# Nanobody designs against an LprI-like domain protein

The target is the lysozyme inhibitor LprI-like N-terminal domain-containing protein from unclassified Hydrogenophilales.

Target sequence: MNKAAFFIVVVMAAAGAHADPCTTQKNTIEINECGRLTLAKKDKELNVAFQRLLKSLSFQEEGDVTDYEKVRFALREAQRNWVKYRDSDCSGKLALAGTATMRGAIYNGCLIEHTEQRTGELNKWAEN

Starting nanobody, numbered sequentially: QVQLVESGGGLVQPGGSLRLSCAASGFTIDDYAMSWVRQAPGEGFEWVSSITILGDTHDGDSAKGRFTTSRDDAKNTLYLQMSNLQPEDTGVYYCATSTGLTPNVGIDSWGQGTQVTVSS

This is the structural model for those sequences.
């Protein structure tokens, strides 16, 4: 009785899009705000992954020949270059959209997708 | 443990200059977006300026043309150079950081602030 109603609600909620809650917004203003907030969340998740990786590279064990200062320096340079890459790539997507009504959603979607991908890359960075 | 300590505030005449410092410990400031925020007596918080991890600065309307945000990575310190100060600039100035790359989104850490008083 209550469990059946609960399961129906859960199934309908679970049938919602896995990747993009912003597709359910009613208008362009709400879509763009949702995109901005989603990007902010993904940006924080990325930087958590980045700082976790840097911390894992911050100590020297006996017998370890790795120059961790060089590793961390290169990783920071890579991250700065990646930000430049993402911003330029997504600026191109924005320009391609011209004056389209959904240009903000295209831009934010581009930024979000790159940011999610980079987070995954950083989580696997030290793996071979 | 993240800590931000502001300094360099004080009493200054209108038209004067101050340089605020924000010493950071527990993290590397060039890995985060950093911001200056102020609060005038009896008012809410006002965004003053921000610096991205790329070193690009973005200024609020009240700061444009008068204040310069910079950082010294070797000293792990953020700076706010203020010039042509006016009584309206009186307030407590805070150094702040978000957990992300984008300024003005989710400020997670604040310093105790430094008082700036511009009095004729």
């Amino acid at each position: 009785m209550n469990k059946a109603a609960f399961f129906i609600v859960v199934v309908m909620a679970a049938a919602g899009a896995h990747a993009d809650p912003c597709t359910t917004q009613k208008n362009t203003i709400e879509i763009n705000e949702c995109g901005r907030l989603t990007l902010a969340k993904k940006d924080k998740e990325l930087n958590v992954a980045f700082q976790r990786l840097l911390k894992s590279l911050s100590f020297q064990e006996e017998g370890d020949v790795t120059d961790y200062e060089k590793v961390r320096f290169a990783l920071r340079e890579a991250q700065r270059n990646w930000v430049k890459y993402r911003d330029s790539d997504c600026s191109g997507k924005l320009a391609l959209a011209g004056t389209a009504t959904m240009r903000g959603a295209i831009y934010n979607g581009c930024l979000i997708e790159h940011t999610e991908q980079r987070t995954g890359e950083l989580n696997k960075w030290a793996e071979n | 443990q993240v800590q931000l300590v502001e300094s360099g505030g004080g009493l200054v005449q209108p038209g004067g200059s101050l340089r605020l410092s924000c010493a950071a410990s527990g993290f590397t400031i060039d890995d985060y977006a950093m911001s200056w925020v102020r609060q005038a007596p009896g008012e809410g918080f006002e965004w003053v300026s921000s610096i991205t991890i790329l070193g690009d600065t973005h200024d609020g309307d009240s700061a444009k043309g008068r204040f310069t945000t910079s950082r010294d990575d070797a000293k792990n310190t953020l700076y706010l150079q203020m010039s042509n100060l006016q009584p309206e600039d009186t307030g407590v100035y805070y150094c702040a950081t978000s957990t992300g790359l984008t300024p003005n989104v989710g400020i997670d850490s604040w310093g105790q602030g430094t008082q700036v008083t511009v009095s004729s």

All structures and binding changes here come from computational prediction, not measurement.

## CDR3 and the surface around target Asp43

The first design combines Leu101Phe and Thr102His in the binder's CDR3. Both original residues make backbone hydrogen bonds to target Asp43, and Leu101 also rests against it. The design is predicted to outperform the starting nanobody and becomes the parent, the design on which further substitutions are made and judged.

The binder shifts, and Phe101 settles against target Leu46, Asn47, Phe50, Gln79 and Val83, with backbone bonds to Asp43 and Arg86. His102 keeps its backbone bond and touches target Leu39 and Leu111. Binder Thr99 gains a hydrogen bond to target Asp43, while CDR1 loses contacts with target Gln51 and Arg76. The phenyl ring probably suits its largely hydrophobic surroundings, but this comparison cannot separate the two substitutions.

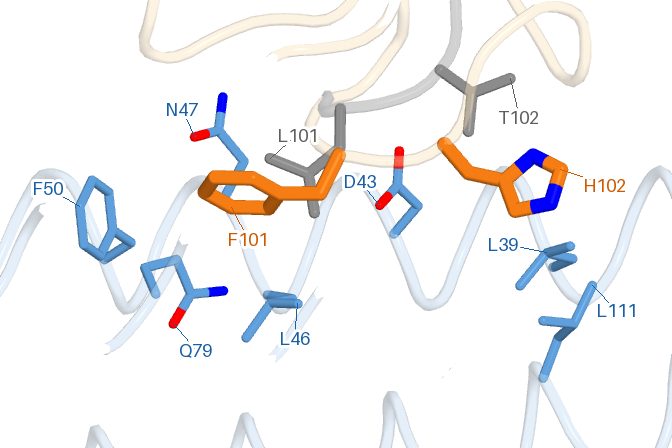
Leu101Phe and Thr102His, with old side chains gray, new ones orange, and target residues including Leu39, Asp43 and Phe50 blue. Here and below, any dashes link polar atoms that lie close in one sampled model; the text goes by what most predictions agree on, which may be fewer bonds.

Thr99Pro replaces a threonine that hydrogen-bonds to target Asp43 and lies against Ala40 and Lys44. With proline in place, the binder is expected to bind far more loosely than the parent. It cannot be placed reliably on the target. Proline removes the hydroxyl and restricts the backbone, either of which could unsettle the loop.

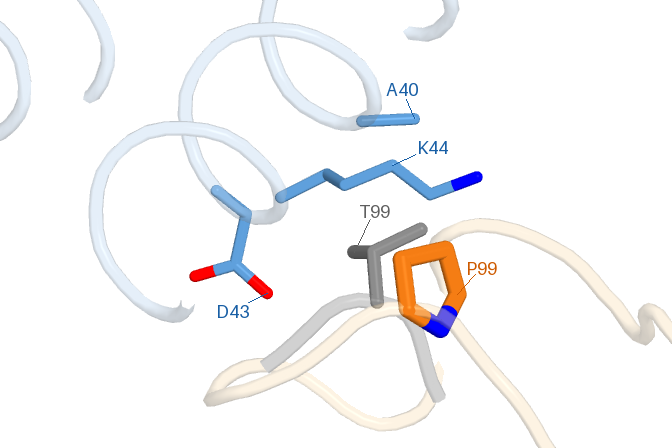
Thr99Pro beside target Ala40, Asp43 and Lys44.

Thr99Leu exchanges the same Asp43-bonded threonine for a larger, nonpolar residue. The modelled variant engages the target far less strongly than the parent, and its position is uncertain. Leucine lacks proline's backbone restriction, so the shared problem may be the loss of a small side chain that can donate a hydrogen bond to the carboxylate.

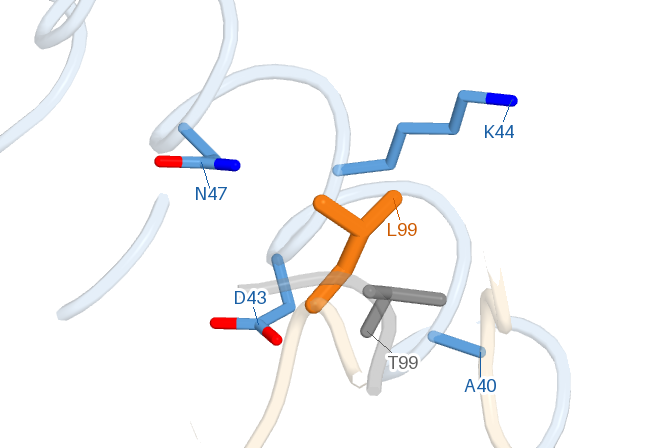
Thr99Leu overlaid on the parent's pose, near target Ala40, Asp43, Lys44 and Asn47.

Gly106Gln adds a side chain where the binder only grazes target Arg36 and Ala40. The result is a predicted loss of affinity, so Gly106 stays. No dependable contacts emerge to explain it, though the loop may need glycine's small size or backbone freedom.

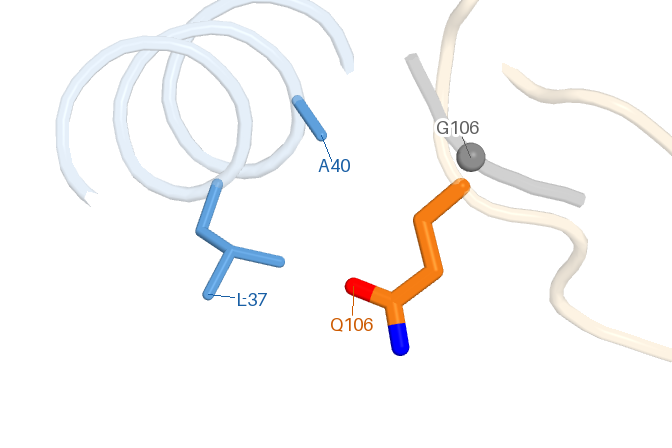
Gly106Gln near target Leu37 and Ala40.

Phe101Trp enlarges the ring that sits among target Leu46, Asn47, Phe50, Gln79 and Val83. Computed binding is much weaker than the parent's. The complex has no well-defined arrangement, and one plausible reading is that the indole is too bulky for a space that accommodates a phenyl ring.

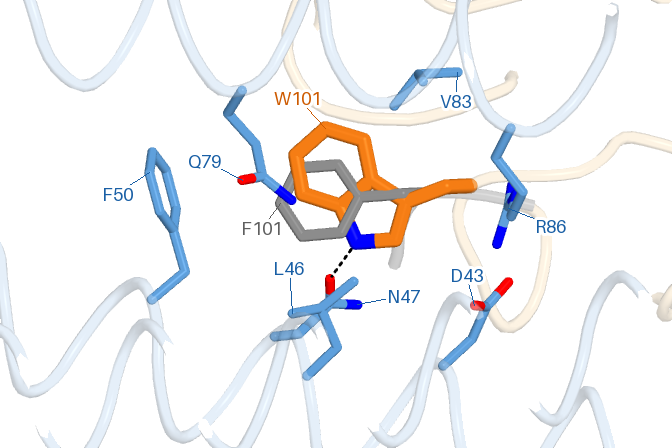
Phe101Trp among target Leu46, Phe50, Gln79 and Val83.

His102Pro changes a residue that touches target Leu39 and Leu111 and bonds through its backbone to Asp43. This design is predicted to underperform the parent by a wide margin. Its contacts are unresolved, but proline has no amide hydrogen to donate, which would likely break the backbone bond to that carboxylate.

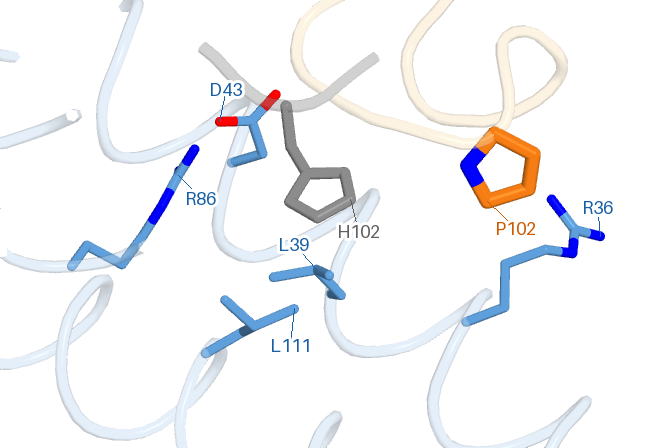
His102Pro overlaid on the parent's pose, with target Leu39, Asp43, Arg86 and Leu111.

Phe101Tyr adds a hydroxyl to the ring lying against target Leu46, Phe50 and Val83. With this substitution, the modelled binder holds the target more loosely, and Phe101 is retained. No trustworthy geometry results. The penalty is milder than tryptophan's, consistent with a snug site where a hydroxyl either crowds its neighbours or is costly to bury.

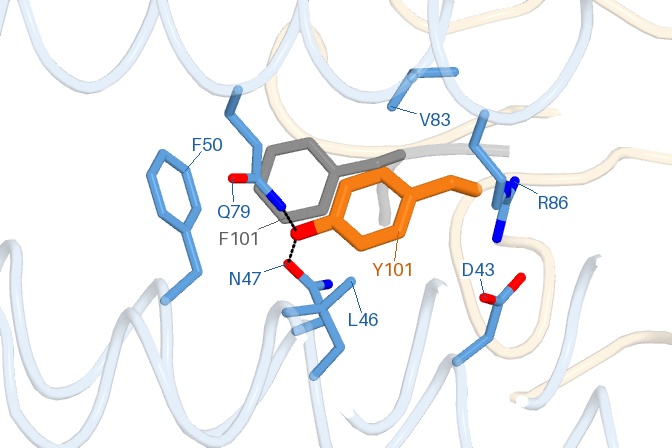
Phe101Tyr with target Leu46, Asn47, Phe50 and Val83.

## CDR1 and target Asn47, Gln51 and Arg76

Thr28Trp places a large aromatic group at a binder position with no consistent target contact in the parent. The variant is predicted to engage the target much less strongly. Its placement is unreliable, and the contacts do not explain the loss. A position without a steady partner is not necessarily free to vary.

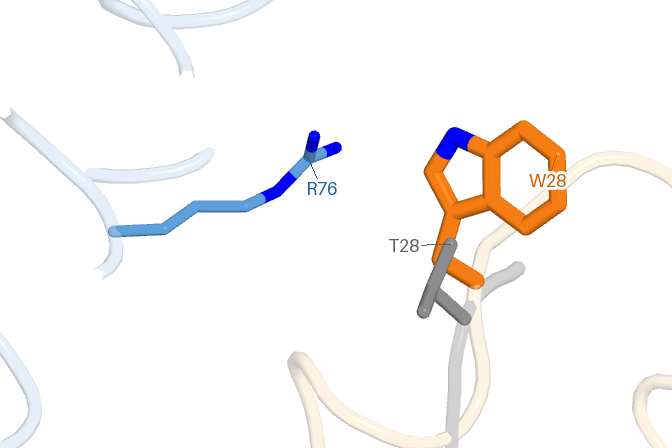
Thr28Trp near target Arg76.

Asp31Ser removes the charge from a residue that, in this parent, only brushes target Asn47 and Gln51. Predicted affinity is about level, and the parent keeps Asp31. Ser31 makes a backbone hydrogen bond to target Asn47, an interaction that needs no particular side chain. The carboxylate appears to contribute little in this arrangement.

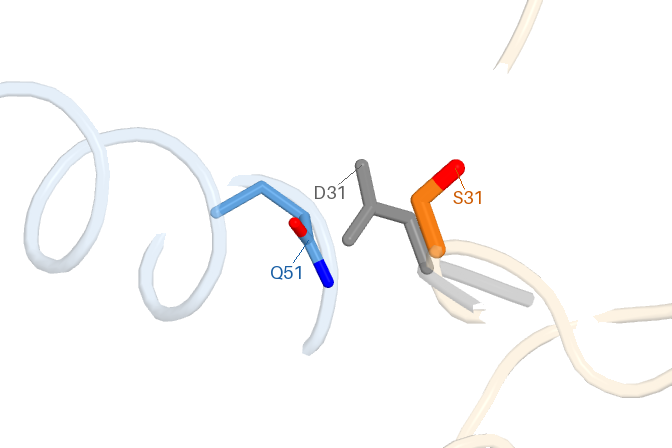
Asp31Ser near target Gln51, with the parent overlaid on the new pose.

## CDR2 and the centre of CDR3

Leu54Ile and Phe101Gly come together. Binder Leu54, in CDR2, leans on target Arg80, while Phe101 occupies the patch around target Phe50. Computed binding is far weaker, and the binder finds no clear position. Stripping away the ring is a likely cause, although the altered branching at position 54 may also matter.

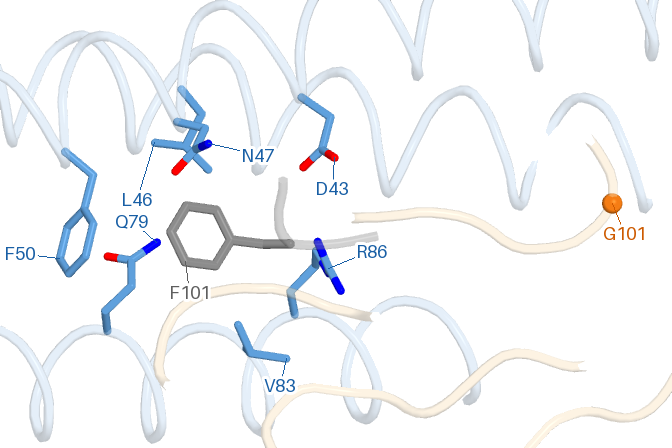
Phe101Gly overlaid on the parent's pose, facing target Leu46, Phe50 and Val83.

His102Thr restores the starting residue in place of the histidine that contacts target Leu39, Leu111 and, through its backbone, Asp43. The design is predicted to outperform the parent and replaces it.

Thr102 gives up target Leu111 but keeps the Leu39 contact and the backbone bond, and its hydroxyl bonds to target Asp43 and Arg86. A hydroxyl can both donate and accept, which probably suits this acidic and basic pair. Elsewhere, binder Asp31 regains its hydrogen bond to target Gln51, and binder Thr99 gains one to the backbone of target Ala40. Only Leu101Phe now distinguishes the parent from the start, so the earlier gain can be credited to phenylalanine.

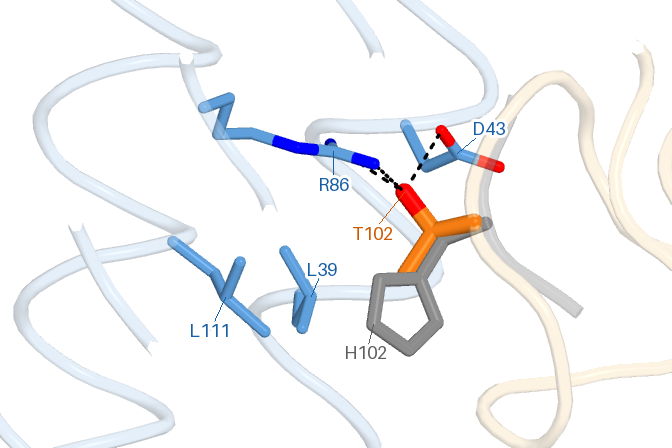
His102Thr with target Leu39, Asp43, Arg86 and Leu111.

## The basic patch at target Arg76, Arg80 and Lys84

Asp30Glu lengthens an acidic CDR1 residue that scarcely reaches target Arg76 and Arg80. With glutamate, the binder is expected to bind more tightly, and this design becomes the parent. Glu30 lies against target Arg76. The extra methylene plausibly improves its reach toward a positively charged surface, though no salt bridge is modelled for it.

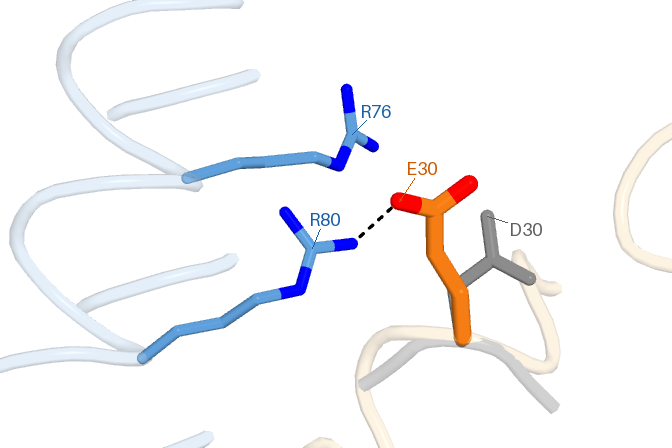
Asp30Glu beside target Arg76 and Arg80.

Asp31Arg and Leu54Arg introduce two positive charges. In the parent, Asp31 forms a salt bridge with target Arg76, hydrogen-bonds to Asn47 and Gln51, and touches Phe50. Binder Leu54 rests on target Arg80 and Lys84. The variant is predicted to engage the target far less strongly, with no settled binding mode. Repulsion from the basic patch is a reasonable explanation, but neither substitution is tested alone.

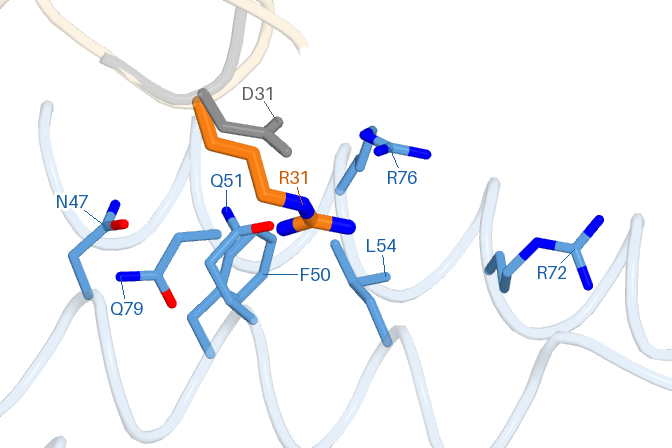
Asp31Arg overlaid on the parent's pose, near target Asn47, Phe50, Gln51 and Arg76.

## CDR3 and its flanking contacts

Thr99Tyr and Asp108Tyr alter two binder residues that touch target Lys44. Thr99 also hydrogen-bonds to target Ala40 and Asp43, while Asp108 forms a salt bridge with the lysine. The pair brings a large predicted loss of affinity.

Tyr99 still touches target Lys44 and makes a backbone bond to Asn47, but threonine's hydrogen bonds are gone, and Tyr108 finds no lasting partner. Binder Asp31 also loses its backbone bond to target Asn47, and binder Val105 its packing against target Arg36. The rings seem to be poor replacements for these polar links, although their separate costs are unknown.

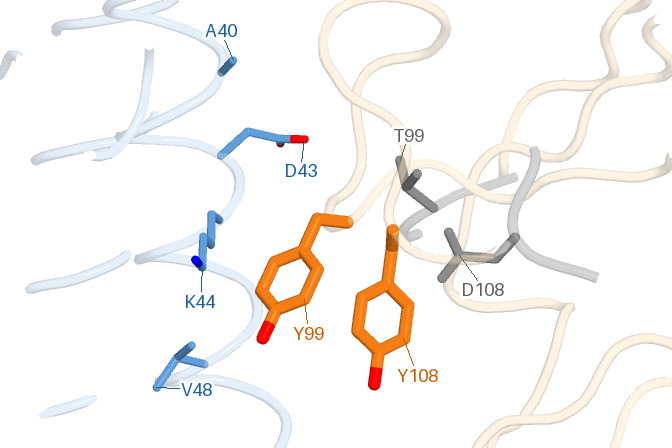
Thr99Tyr and Asp108Tyr with target Ala40, Asp43, Lys44 and Val48.

Ile53Arg and Phe101Ala change a CDR2 residue lying against target Arg80 and the ring seated by target Leu46, Phe50 and Val83. Computed binding is much weaker, and the complex is too uncertain to describe. Alanine probably leaves the hydrophobic site underfilled, while arginine may be repelled by target Arg80. Either could account for the result.

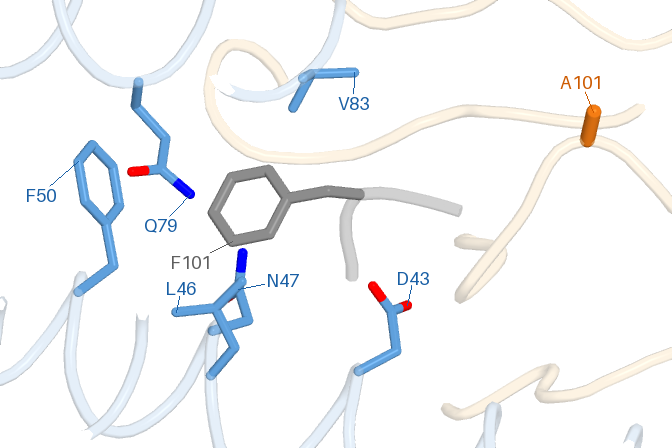
Phe101Ala overlaid on the parent's pose, with target Leu46, Phe50, Gln79 and Val83.

Thr102His revisits histidine, now alongside Glu30, in place of the threonine bonded to target Asp43 and Arg86. The design is predicted to underperform the parent. His102 again touches target Leu39 and Leu111 and keeps the backbone bond to Asp43, while binder Phe101 regains a backbone bond to target Arg86. These contacts apparently do not make up for the lost hydroxyl, in agreement with the reverse substitution.

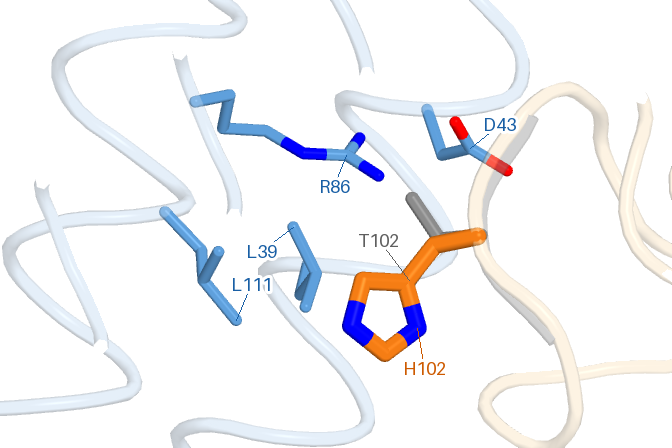
Thr102His beside target Leu39, Asp43, Arg86 and Leu111.

Thr102Tyr replaces that same link between target Asp43 and Arg86 with a hydroxyl on a much longer side chain. With tyrosine, the binder is expected to bind far more loosely.

Tyr102 keeps the backbone bond, hydrogen-bonds to target Arg86 and Asp87, and touches Leu39 and Leu111, but the side-chain bond to Asp43 disappears. The binder also shifts: its Phe101 leaves target Val83, its Thr99 no longer packs against target Ala40, and its Tyr32 loses a hydrogen bond to target Asn47. The ring seems to gain local contacts at the expense of the wider fit.

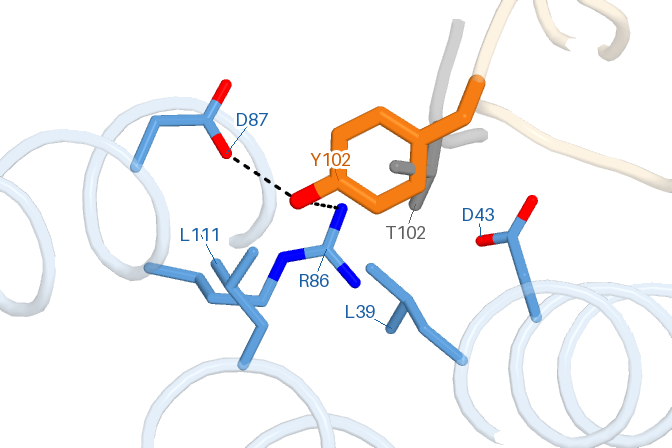
Thr102Tyr among target Leu39, Asp43, Arg86, Asp87 and Leu111.

Gly100Arg adds a long, charged side chain to a residue whose backbone bonds to target Asp43. The modelled variant engages the target far less strongly than the parent and has no reliable orientation. Despite the nearby negative charge, there may be no room for arginine, or the loop may need a conformation that glycine adopts more easily.

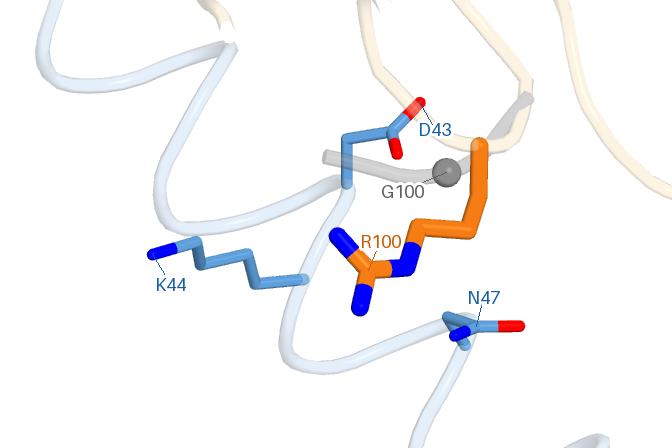
Gly100Arg near target Asp43, Lys44 and Asn47.

## The interface as a whole

The best design carries Asp30Glu and Leu101Phe and is predicted to bind far better than the starting nanobody, with a confidently modelled interface.

Final sequence: QVQLVESGGGLVQPGGSLRLSCAASGFTIEDYAMSWVRQAPGEGFEWVSSITILGDTHDGDSAKGRFTTSRDDAKNTLYLQMSNLQPEDTGVYYCATSTGFTPNVGIDSWGQGTQVTVSS

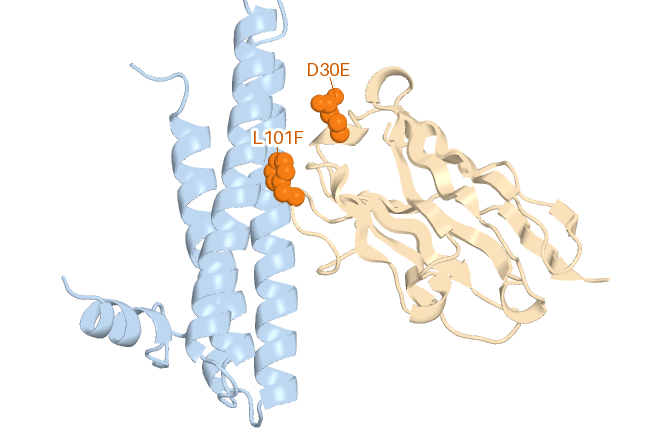
The final complex, with the target pale blue, the binder pale orange, and the Asp30Glu and Leu101Phe side chains as orange spheres.

The predictions favor a CDR3 that fits closely against the target's helices and surrounds target Asp43 with hydrogen bonds from binder positions 99 to 102. Of the residues tried, phenylalanine does best at 101, against target Leu46, Phe50 and Val83, ahead of leucine, tyrosine and tryptophan. Its neighbours do best when small: threonine at 99, glycine at 100, and threonine at 102 to link target Asp43 and Arg86. Glycine is also preferred to glutamine at 106.

Around this core, the predictions favor glutamate at binder position 30, reaching target Arg76. The best design also keeps salt bridges from binder Asp31 to target Arg76 and from binder Asp108 to target Lys44. Its nonpolar Ile53 and Leu54 lie on target Arg80, and its Val105 on target Arg36, Leu39 and Ala40. The individual value of these retained contacts is less certain, and serine is tolerated at 31 in the His102 parent.

The predictions argue against proline at 99 or 102, bulky replacements for the small CDR3 residues, and tryptophan at 28. Arginines facing the target's basic patch also look unfavorable, although that evidence comes only from paired substitutions.